# Shaping an Antibody Interface with a Rubrerythrin-Domain Protein

The target was a rubrerythrin diiron-binding domain-containing protein from a Chloroflexota bacterium.

Target sequence: MTVQTSHHYRSSGGIQSPIDDQLYDLLQALTSKCEAIEAYAKYEEDADGDAKQLFQELARDDTRHAERLLEQLRNRLNR

Starting antibody Fv, with heavy (HC) and light (LC) chains each numbered sequentially: VH: QVQLVQSGAEVKKPGASVKVSCKAFGYTLATSTIHWVRQAPGQGLEWVGWIAGIIGHTNYAQKFQGRVTMTRDTSISTAYMELSRLRSDDTAVYYCARENSEYKYFDIWGQGTMVTVSS VL: DIQMTQSPSSVSASVGDRVTIACRASESISNYLNWYQQRPGKAPQLLIYAASTLASGVPSRFSGSGSGTDFTLTINSLQPEDFATYYCQQTGGYVDTFGGGTKLEIK

Predicted complex (target, then binder):
Amino acid sequence: MTVQTSHHYRSSGGIQSPIDDQLYDLLQALTSKCEAIEAYAKYEEDADGDAKQLFQELARDDTRHAERLLEQLRNRLNR
Amino acid sequence: QVQLVQSGAEVKKPGASVKVSCKAFGYTLATSTIHWVRQAPGQGLEWVGWIAGIIGHTNYAQKFQGRVTMTRDTSISTAYMELSRLRSDDTAVYYCARENSEYKYFDIWGQGTMVTVSS
Amino acid sequence: DIQMTQSPSSVSASVGDRVTIACRASESISNYLNWYQQRPGKAPQLLIYAASTLASGVPSRFSGSGSGTDFTLTINSLQPEDFATYYCQQTGGYVDTFGGGTKLEIK
């Protein structure tokens, strides 16, 4: 999983970004959460015992975070 | 108004499968997690599992692992629970419920779907 | 899984009485405990979340208390509509677990 993303597009001097920084940040955060949820699903299939339970917990917590991020995005886009 | 509306009662024979639907009204299913909870006649509540609307990820109680499949179709705002290889002790009312996005509680419940398994 | 022990399994009481229902977790769940009311033939409805916070529209005669492993639901001055079954639910772990229920019956 690649965790580093380029931010040149957001702050490109004389070139206007097609989305503002707040919208960009929400999109990046949501994407990161969805990728983590998918990764944890794979990790829990490999694991057993306490580790499996922890990955299930992480996936559930990040699911709620992703839902809240998506709701924020939806609200912002409907302005 | 926000609500969850479930499909109607089902009568099944042992060994069959049942698929119960749960349609969301008044909000976006993609932004919520739907839990399924069953209740056998005269008994308490039993958690079956959940499905998240955003990417379709699921988590099932161990008792149901291998027999239950939860899916959703966000284009028609509907979640589904399918239970296979039915037996008489699967007779129960099956509820869907929405998990609140800030706190871990079920704020909206469907009306319930009675599934009867008899020979 | 975290086991929830709910007691009593049933209680008989009269309108106007004070009733206390207990719920005990097999390990600490901090304040991650909810209470639901279920009337016959109806889906459960949230009463209290986070151990002590009343859900919107719930009468103030309902109160919740506790933290860690021991929790109580108290109903002050029972009304006719309060005769129902009550369930606790823990959400402190990776899965949810319900208590066995307490049926509150009219004496």

All structures and binding effects described here, however plausible, were computed rather than measured.

## The heavy-chain loops along the target helices

The first variant, HC His57Tyr in CDR-H2, ranked about level with the starting design and was not kept. Histidine had rested against target Ile37 and Ala41. The longer tyrosine lost Ile37 but reached target Tyr40, Gln56 and Ala59 and hydrogen-bonded to Glu44, a broader footprint that brought no predicted gain.

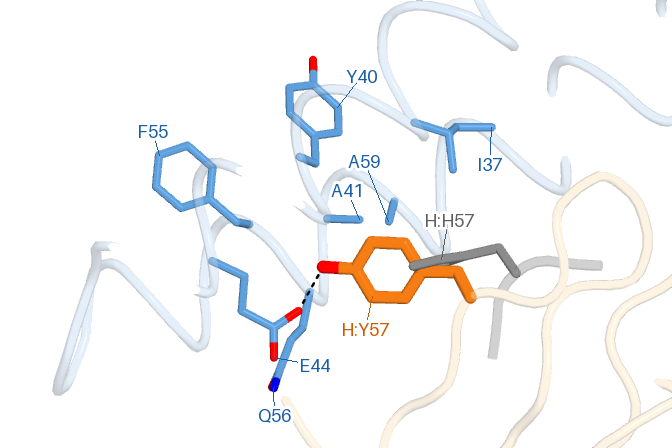
HC His57Tyr is shown near target Ile37, Tyr40, Ala41 and Glu44, with the old side chain gray, the new one orange and target residues blue. Each close-up shows one of several predicted models, with close polar atoms joined by dashes; the text goes by what most predictions agree on, which may be fewer bonds.

Pairing HC Thr28Val in CDR-H1 with HC Glu102Lys in CDR-H3 lowered predicted affinity. The threonine had hydrogen-bonded to target Arg74, and the glutamate had lain against target Arg68. The variant could not be placed reliably, but valine's lack of a hydroxyl and a new positive charge near arginine were both plausible liabilities.

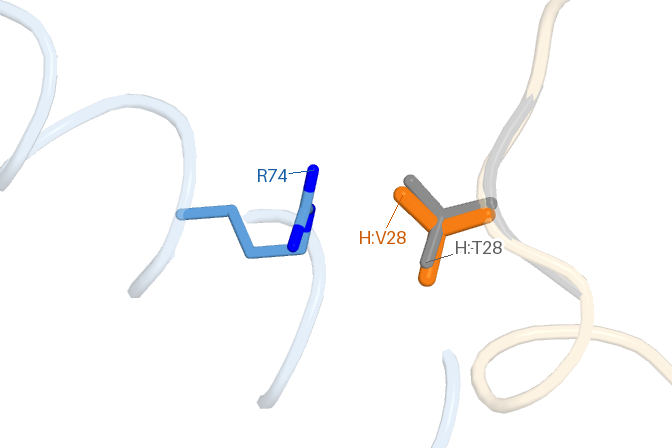
HC Thr28Val is overlaid on the earlier pose beside target Arg74.

The CDR-H1 swaps HC Ala30Leu and HC Thr33Ser ranked better, and both entered the best design so far. Leucine grazed target Glu67 and Leu70, whereas alanine had grazed only the latter. Serine preserved threonine's backbone and side-chain hydrogen bonds to target Glu67. Elsewhere, HC Trp50 and HC Ala52 met target Thr63, and HC Asn59 gained a hydrogen bond to target Glu44. The loops may have settled more favorably, although neither swap could be credited alone.

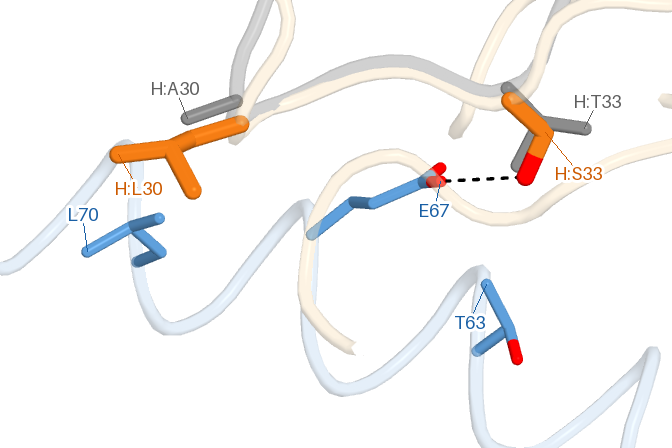
HC Ala30Leu and HC Thr33Ser appear with target Thr63, Glu67 and Leu70.

HC Asn59Pro in CDR-H2, together with HC Ser101Thr in CDR-H3, was expected to reduce affinity. Asparagine had supplied that new bond to target Glu44, while serine had hydrogen-bonded to target Glu67 and touched Arg68. No dependable complex emerged. Proline could not replace the amide's bond and may have strained the backbone, and threonine's extra methyl may have crowded its site.

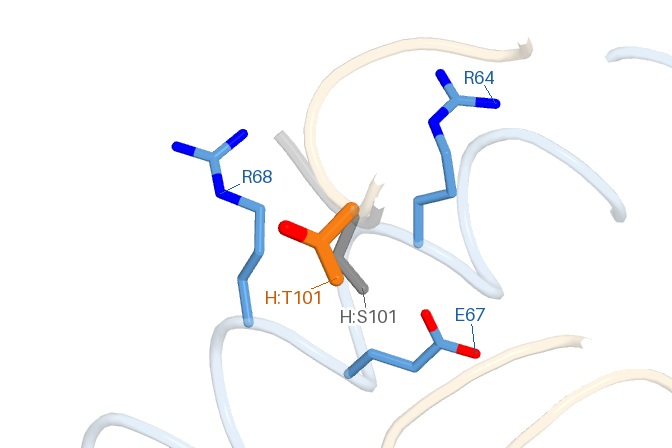
HC Ser101Thr is drawn with target Arg64, Glu67 and Arg68.

## The basic patch and the flanking contacts

A variant combining HC Lys104Asp in CDR-H3 with LC Tyr94Ser in CDR-L3 ranked worse. Lysine had packed against target Arg64 despite their like charges, and tyrosine had covered target Gln53 and Gln56. Aspartate might have seemed a better partner for arginine, but shortening both side chains perhaps sacrificed too much packing. The variant's placement remained uncertain.

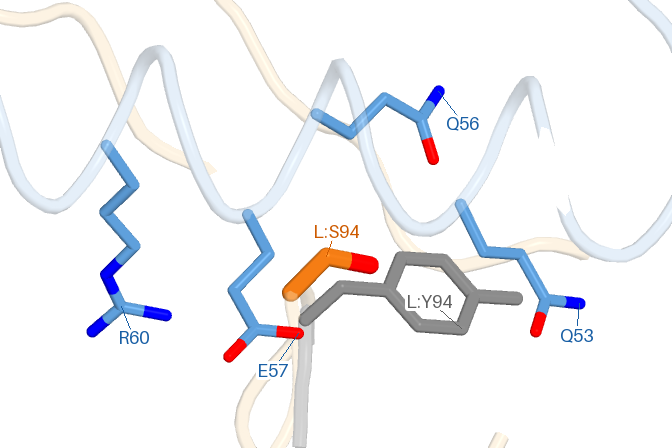
LC Tyr94Ser is overlaid on the earlier pose near target Gln53, Gln56, Glu57 and Arg60.

With HC Thr31Arg and HC His57Gln, predicted affinity was far lower. The CDR-H1 threonine had contacted target Leu70, while histidine by then lay against target Ile37, Ala41 and Ala59 and hydrogen-bonded to Glu44. Without a trustworthy structure, the long, charged arginine beside a leucine and the loss of histidine's ring were only possible explanations.

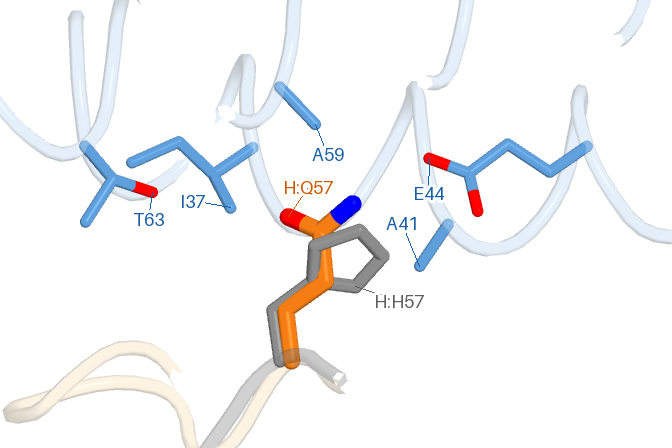
HC His57Gln is overlaid on the earlier pose among target Ile37, Ala41, Glu44 and Ala59.

Two aromatic swaps, HC Thr28Tyr and HC Ser101Phe, ranked worse. Tyrosine touched target Arg74, as threonine had. Phenylalanine lay against target Arg68 and Glu71 and made a backbone hydrogen bond to Arg64, but serine's bond to target Glu67 disappeared, as did that between HC Asn59 and target Glu44. The new contacts apparently failed to repay these polar losses.

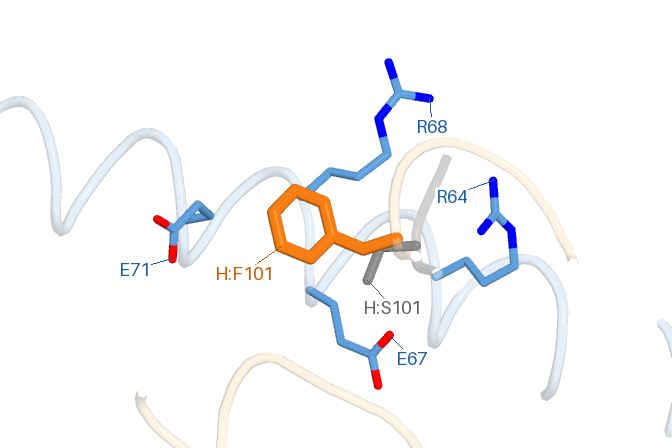
HC Ser101Phe is shown with target Arg64, Glu67, Arg68 and Glu71.

## The CDR-H2 contact surface and its polar neighbors

HC Ile55Phe with HC His57Leu gave lower predicted affinity. Isoleucine had fitted against target Cys34, Ile37 and Glu38, and histidine had hydrogen-bonded to target Glu44. The new contacts could not be established, but leucine could not form that bond, and phenylalanine may have been too bulky.

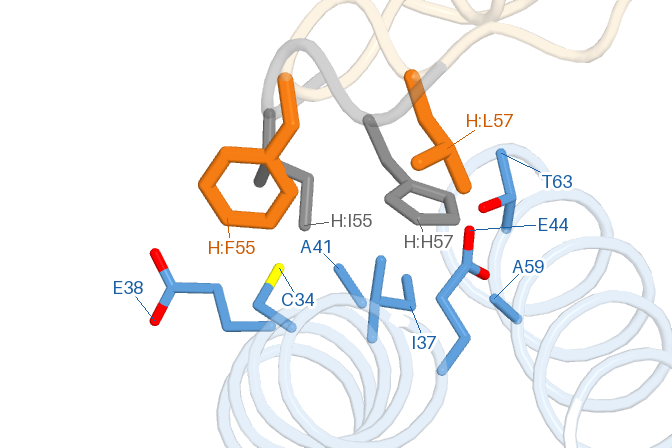
HC Ile55Phe and HC His57Leu appear with target Cys34, Ile37, Glu38 and Glu44.

The single swap HC Ile54Leu left predicted affinity essentially unchanged and was set aside. Isoleucine had packed against target Ala66 and Leu70, whereas leucine only brushed those residues, along with target Leu30 and Cys34. This nonpolar patch seemed to tolerate different branching at the same size.

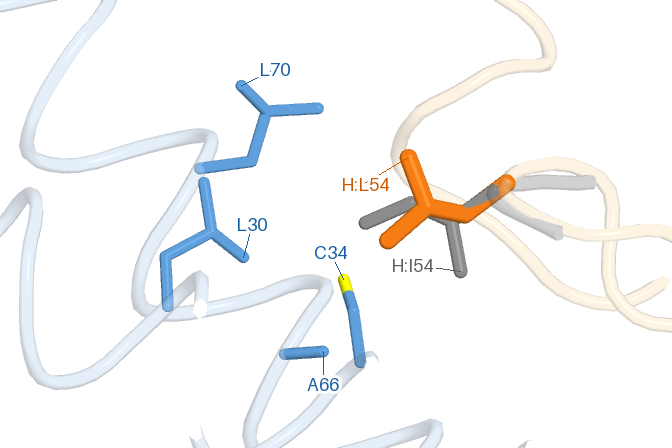
HC Ile54Leu is drawn among target Leu30, Cys34, Ala66 and Leu70.

The variant carrying HC Ser33Asn and HC Glu99Ala ranked far worse. Serine had hydrogen-bonded to target Glu67, and the CDR-H3 glutamate had formed a salt bridge with target Arg60. No reliable binding mode was found. Alanine necessarily removed the charge pair, and asparagine may have fitted poorly where a small hydroxyl had served.

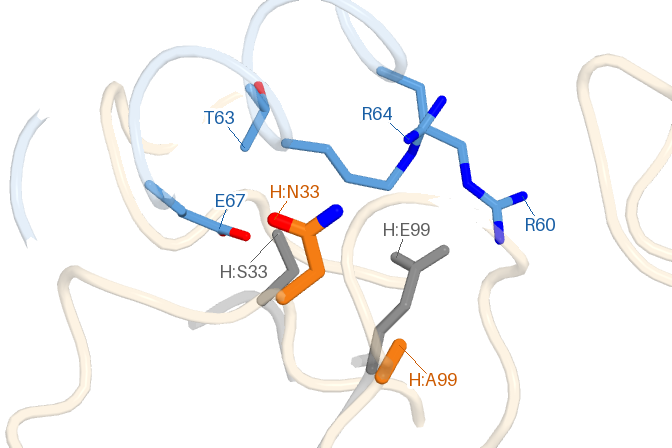
HC Ser33Asn and HC Glu99Ala are overlaid on the earlier pose near target Arg60 and Glu67.

HC His57Tyr, now made alongside HC Leu30 and HC Ser33, was expected to enhance affinity and joined the best design so far. Tyrosine kept histidine's contacts with target Ile37, Ala41 and Ala59 and its hydrogen bond to Glu44, while also packing against that glutamate. HC Asn59 and HC Ser101 lost their hydrogen bonds to the target, but CDR-H3 gained packing against target Arg60 and Arg68. Unlike in the first variant, tyrosine retained target Ile37, suggesting that the CDR-H1 swaps had changed how the ring could sit.

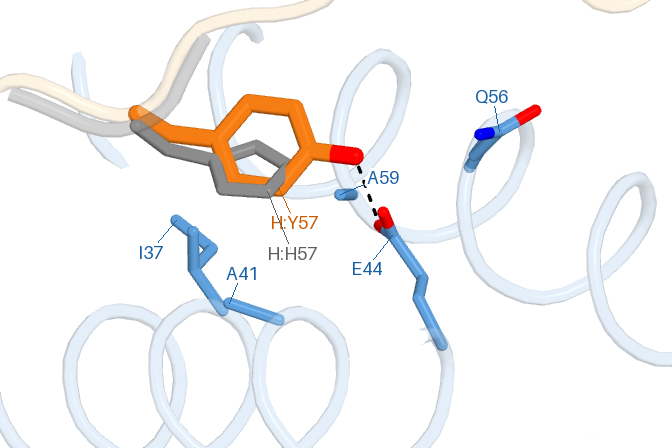
HC His57Tyr is shown with target Ile37, Ala41, Glu44 and Ala59.

Predicted affinity fell sharply with HC Trp50Gln and HC Ile54Trp. The original tryptophan had lain across target Arg60 and Thr63, and isoleucine against target Ala66 and Leu70. Although the resulting geometry was unclear, the pair may have stripped a broad packing surface from one site while overfilling the other.

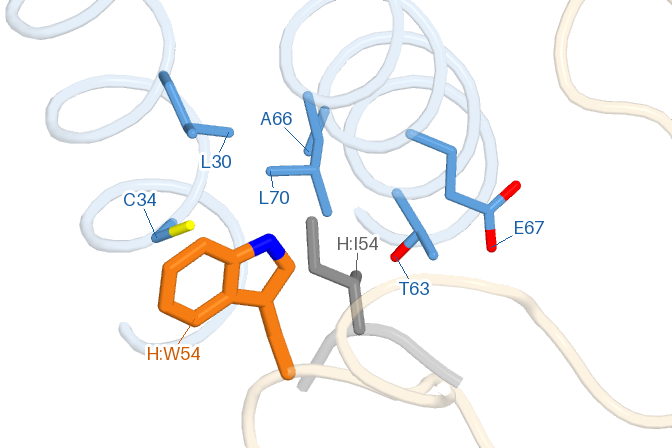
HC Ile54Trp appears among target Leu30, Cys34, Ala66 and Leu70.

## The CDR3 loops and the surrounding contacts

HC Glu102Tyr ranked about the same as the best design so far and was not retained. Both side chains leaned on target Arg68, suggesting that this contact did not require a negative charge.

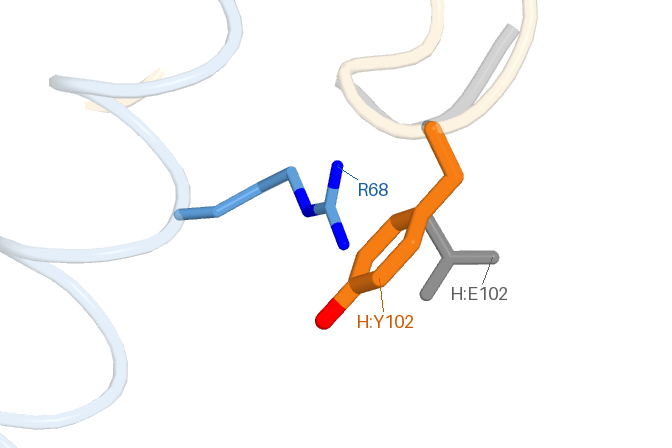
HC Glu102Tyr is drawn beside target Arg68.

Combining HC Ser33Gly with HC Ile55Phe was expected to reduce affinity greatly. Serine had hydrogen-bonded to target Glu67, and isoleucine had touched target Cys34 and Glu38. The complex could not be modelled with confidence. Glycine removed the hydroxyl and perhaps loosened the loop, while phenylalanine's bulk was again a possible cause that could not be isolated.

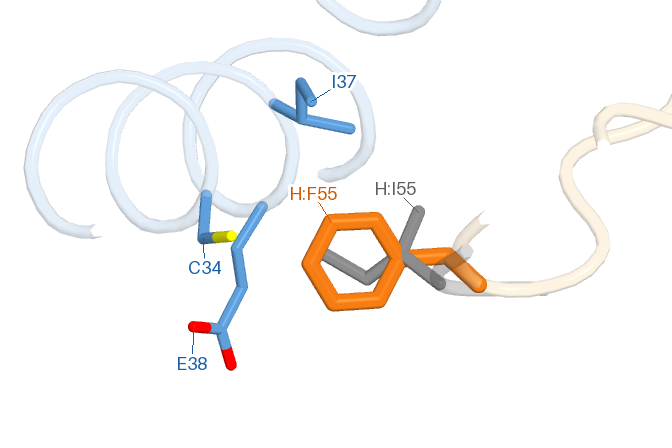
HC Ile55Phe is shown near target Cys34, Ile37 and Glu38.

HC Asn100Asp in CDR-H3 and LC Asp96Pro in CDR-L3 together ranked worse. Asparagine had only skimmed target Arg64, whereas the LC aspartate had formed a salt bridge with target Arg60. Neither replacement held a steady contact, and HC Lys104 now had its charge close to target Arg60. The lost salt bridge seemed the likeliest cost.

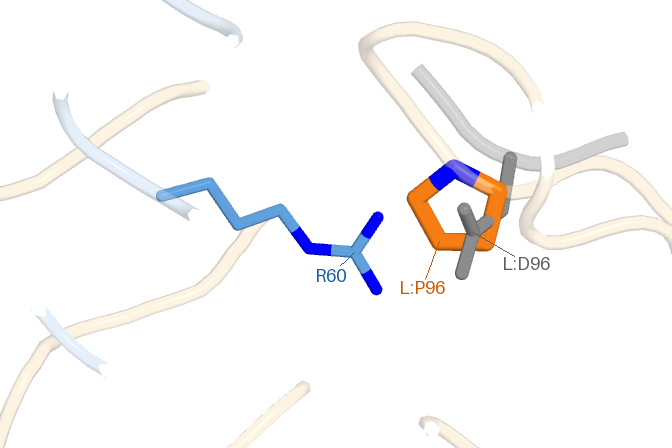
LC Asp96Pro appears beside target Arg60.

With HC Ile55Thr and LC Tyr94Pro, predicted affinity was higher, and both swaps were kept. The smaller threonine contacted target Ile37 instead of Cys34 and Glu38, while proline maintained tyrosine's packing against target Gln53 and Gln56. HC Ser101 regained its hydrogen bond to target Glu67, and HC Lys104 no longer rested on target Arg60. An easier fit in CDR-H2 or a stiffer CDR-L3 might have explained the gain.

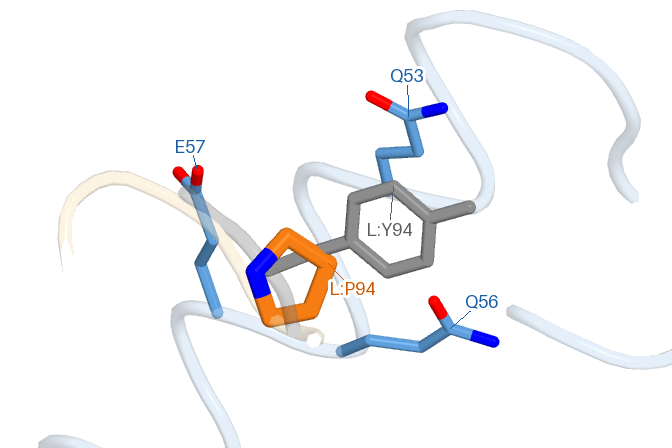
LC Tyr94Pro is drawn with target Gln53, Gln56 and Glu57.

## The interface as a whole

The best design overall carried HC Ala30Leu, HC Thr33Ser, HC Ile55Thr, HC His57Tyr and LC Tyr94Pro. It ranked far better than the start, and its interface was predicted with confidence.

Final sequence: VH: QVQLVQSGAEVKKPGASVKVSCKAFGYTLLTSSIHWVRQAPGQGLEWVGWIAGITGYTNYAQKFQGRVTMTRDTSISTAYMELSRLRSDDTAVYYCARENSEYKYFDIWGQGTMVTVSS VL: DIQMTQSPSSVSASVGDRVTIACRASESISNYLNWYQQRPGKAPQLLIYAASTLASGVPSRFSGSGSGTDFTLTINSLQPEDFATYYCQQTGGPVDTFGGGTKLEIK

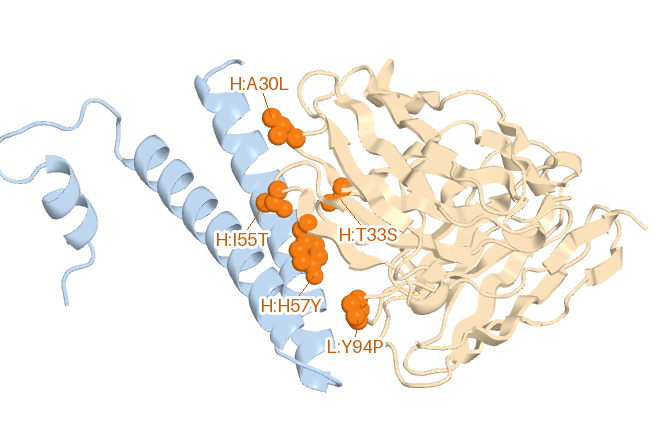
The final complex shows the target in pale blue and the binder in pale orange, with side chains that differ from the start as orange spheres.

The predictions favored a polar center: a small hydroxyl side chain at HC position 33 and serine at HC 101 for target Glu67, and acidic residues at HC 99 and LC 96 for target Arg60, with HC Trp50 packed alongside. Around it, they favored a medium aliphatic residue at HC 54 against target Ala66 and Leu70, a compact one at HC 55, and, given the CDR-H1 swaps, tyrosine at HC 57 spanning target Ile37 and Glu44. Proline suited LC 94 beside the target glutamines, while HC 102 accepted glutamate or tyrosine.

They disfavored variants that removed the central hydrogen bonds or salt bridges, placed large aromatics at HC 54, 55 or 101, or added positive charge at HC 31 or 102. Because those swaps all came in pairs, the cautions applied more firmly to the combinations than to any single residue.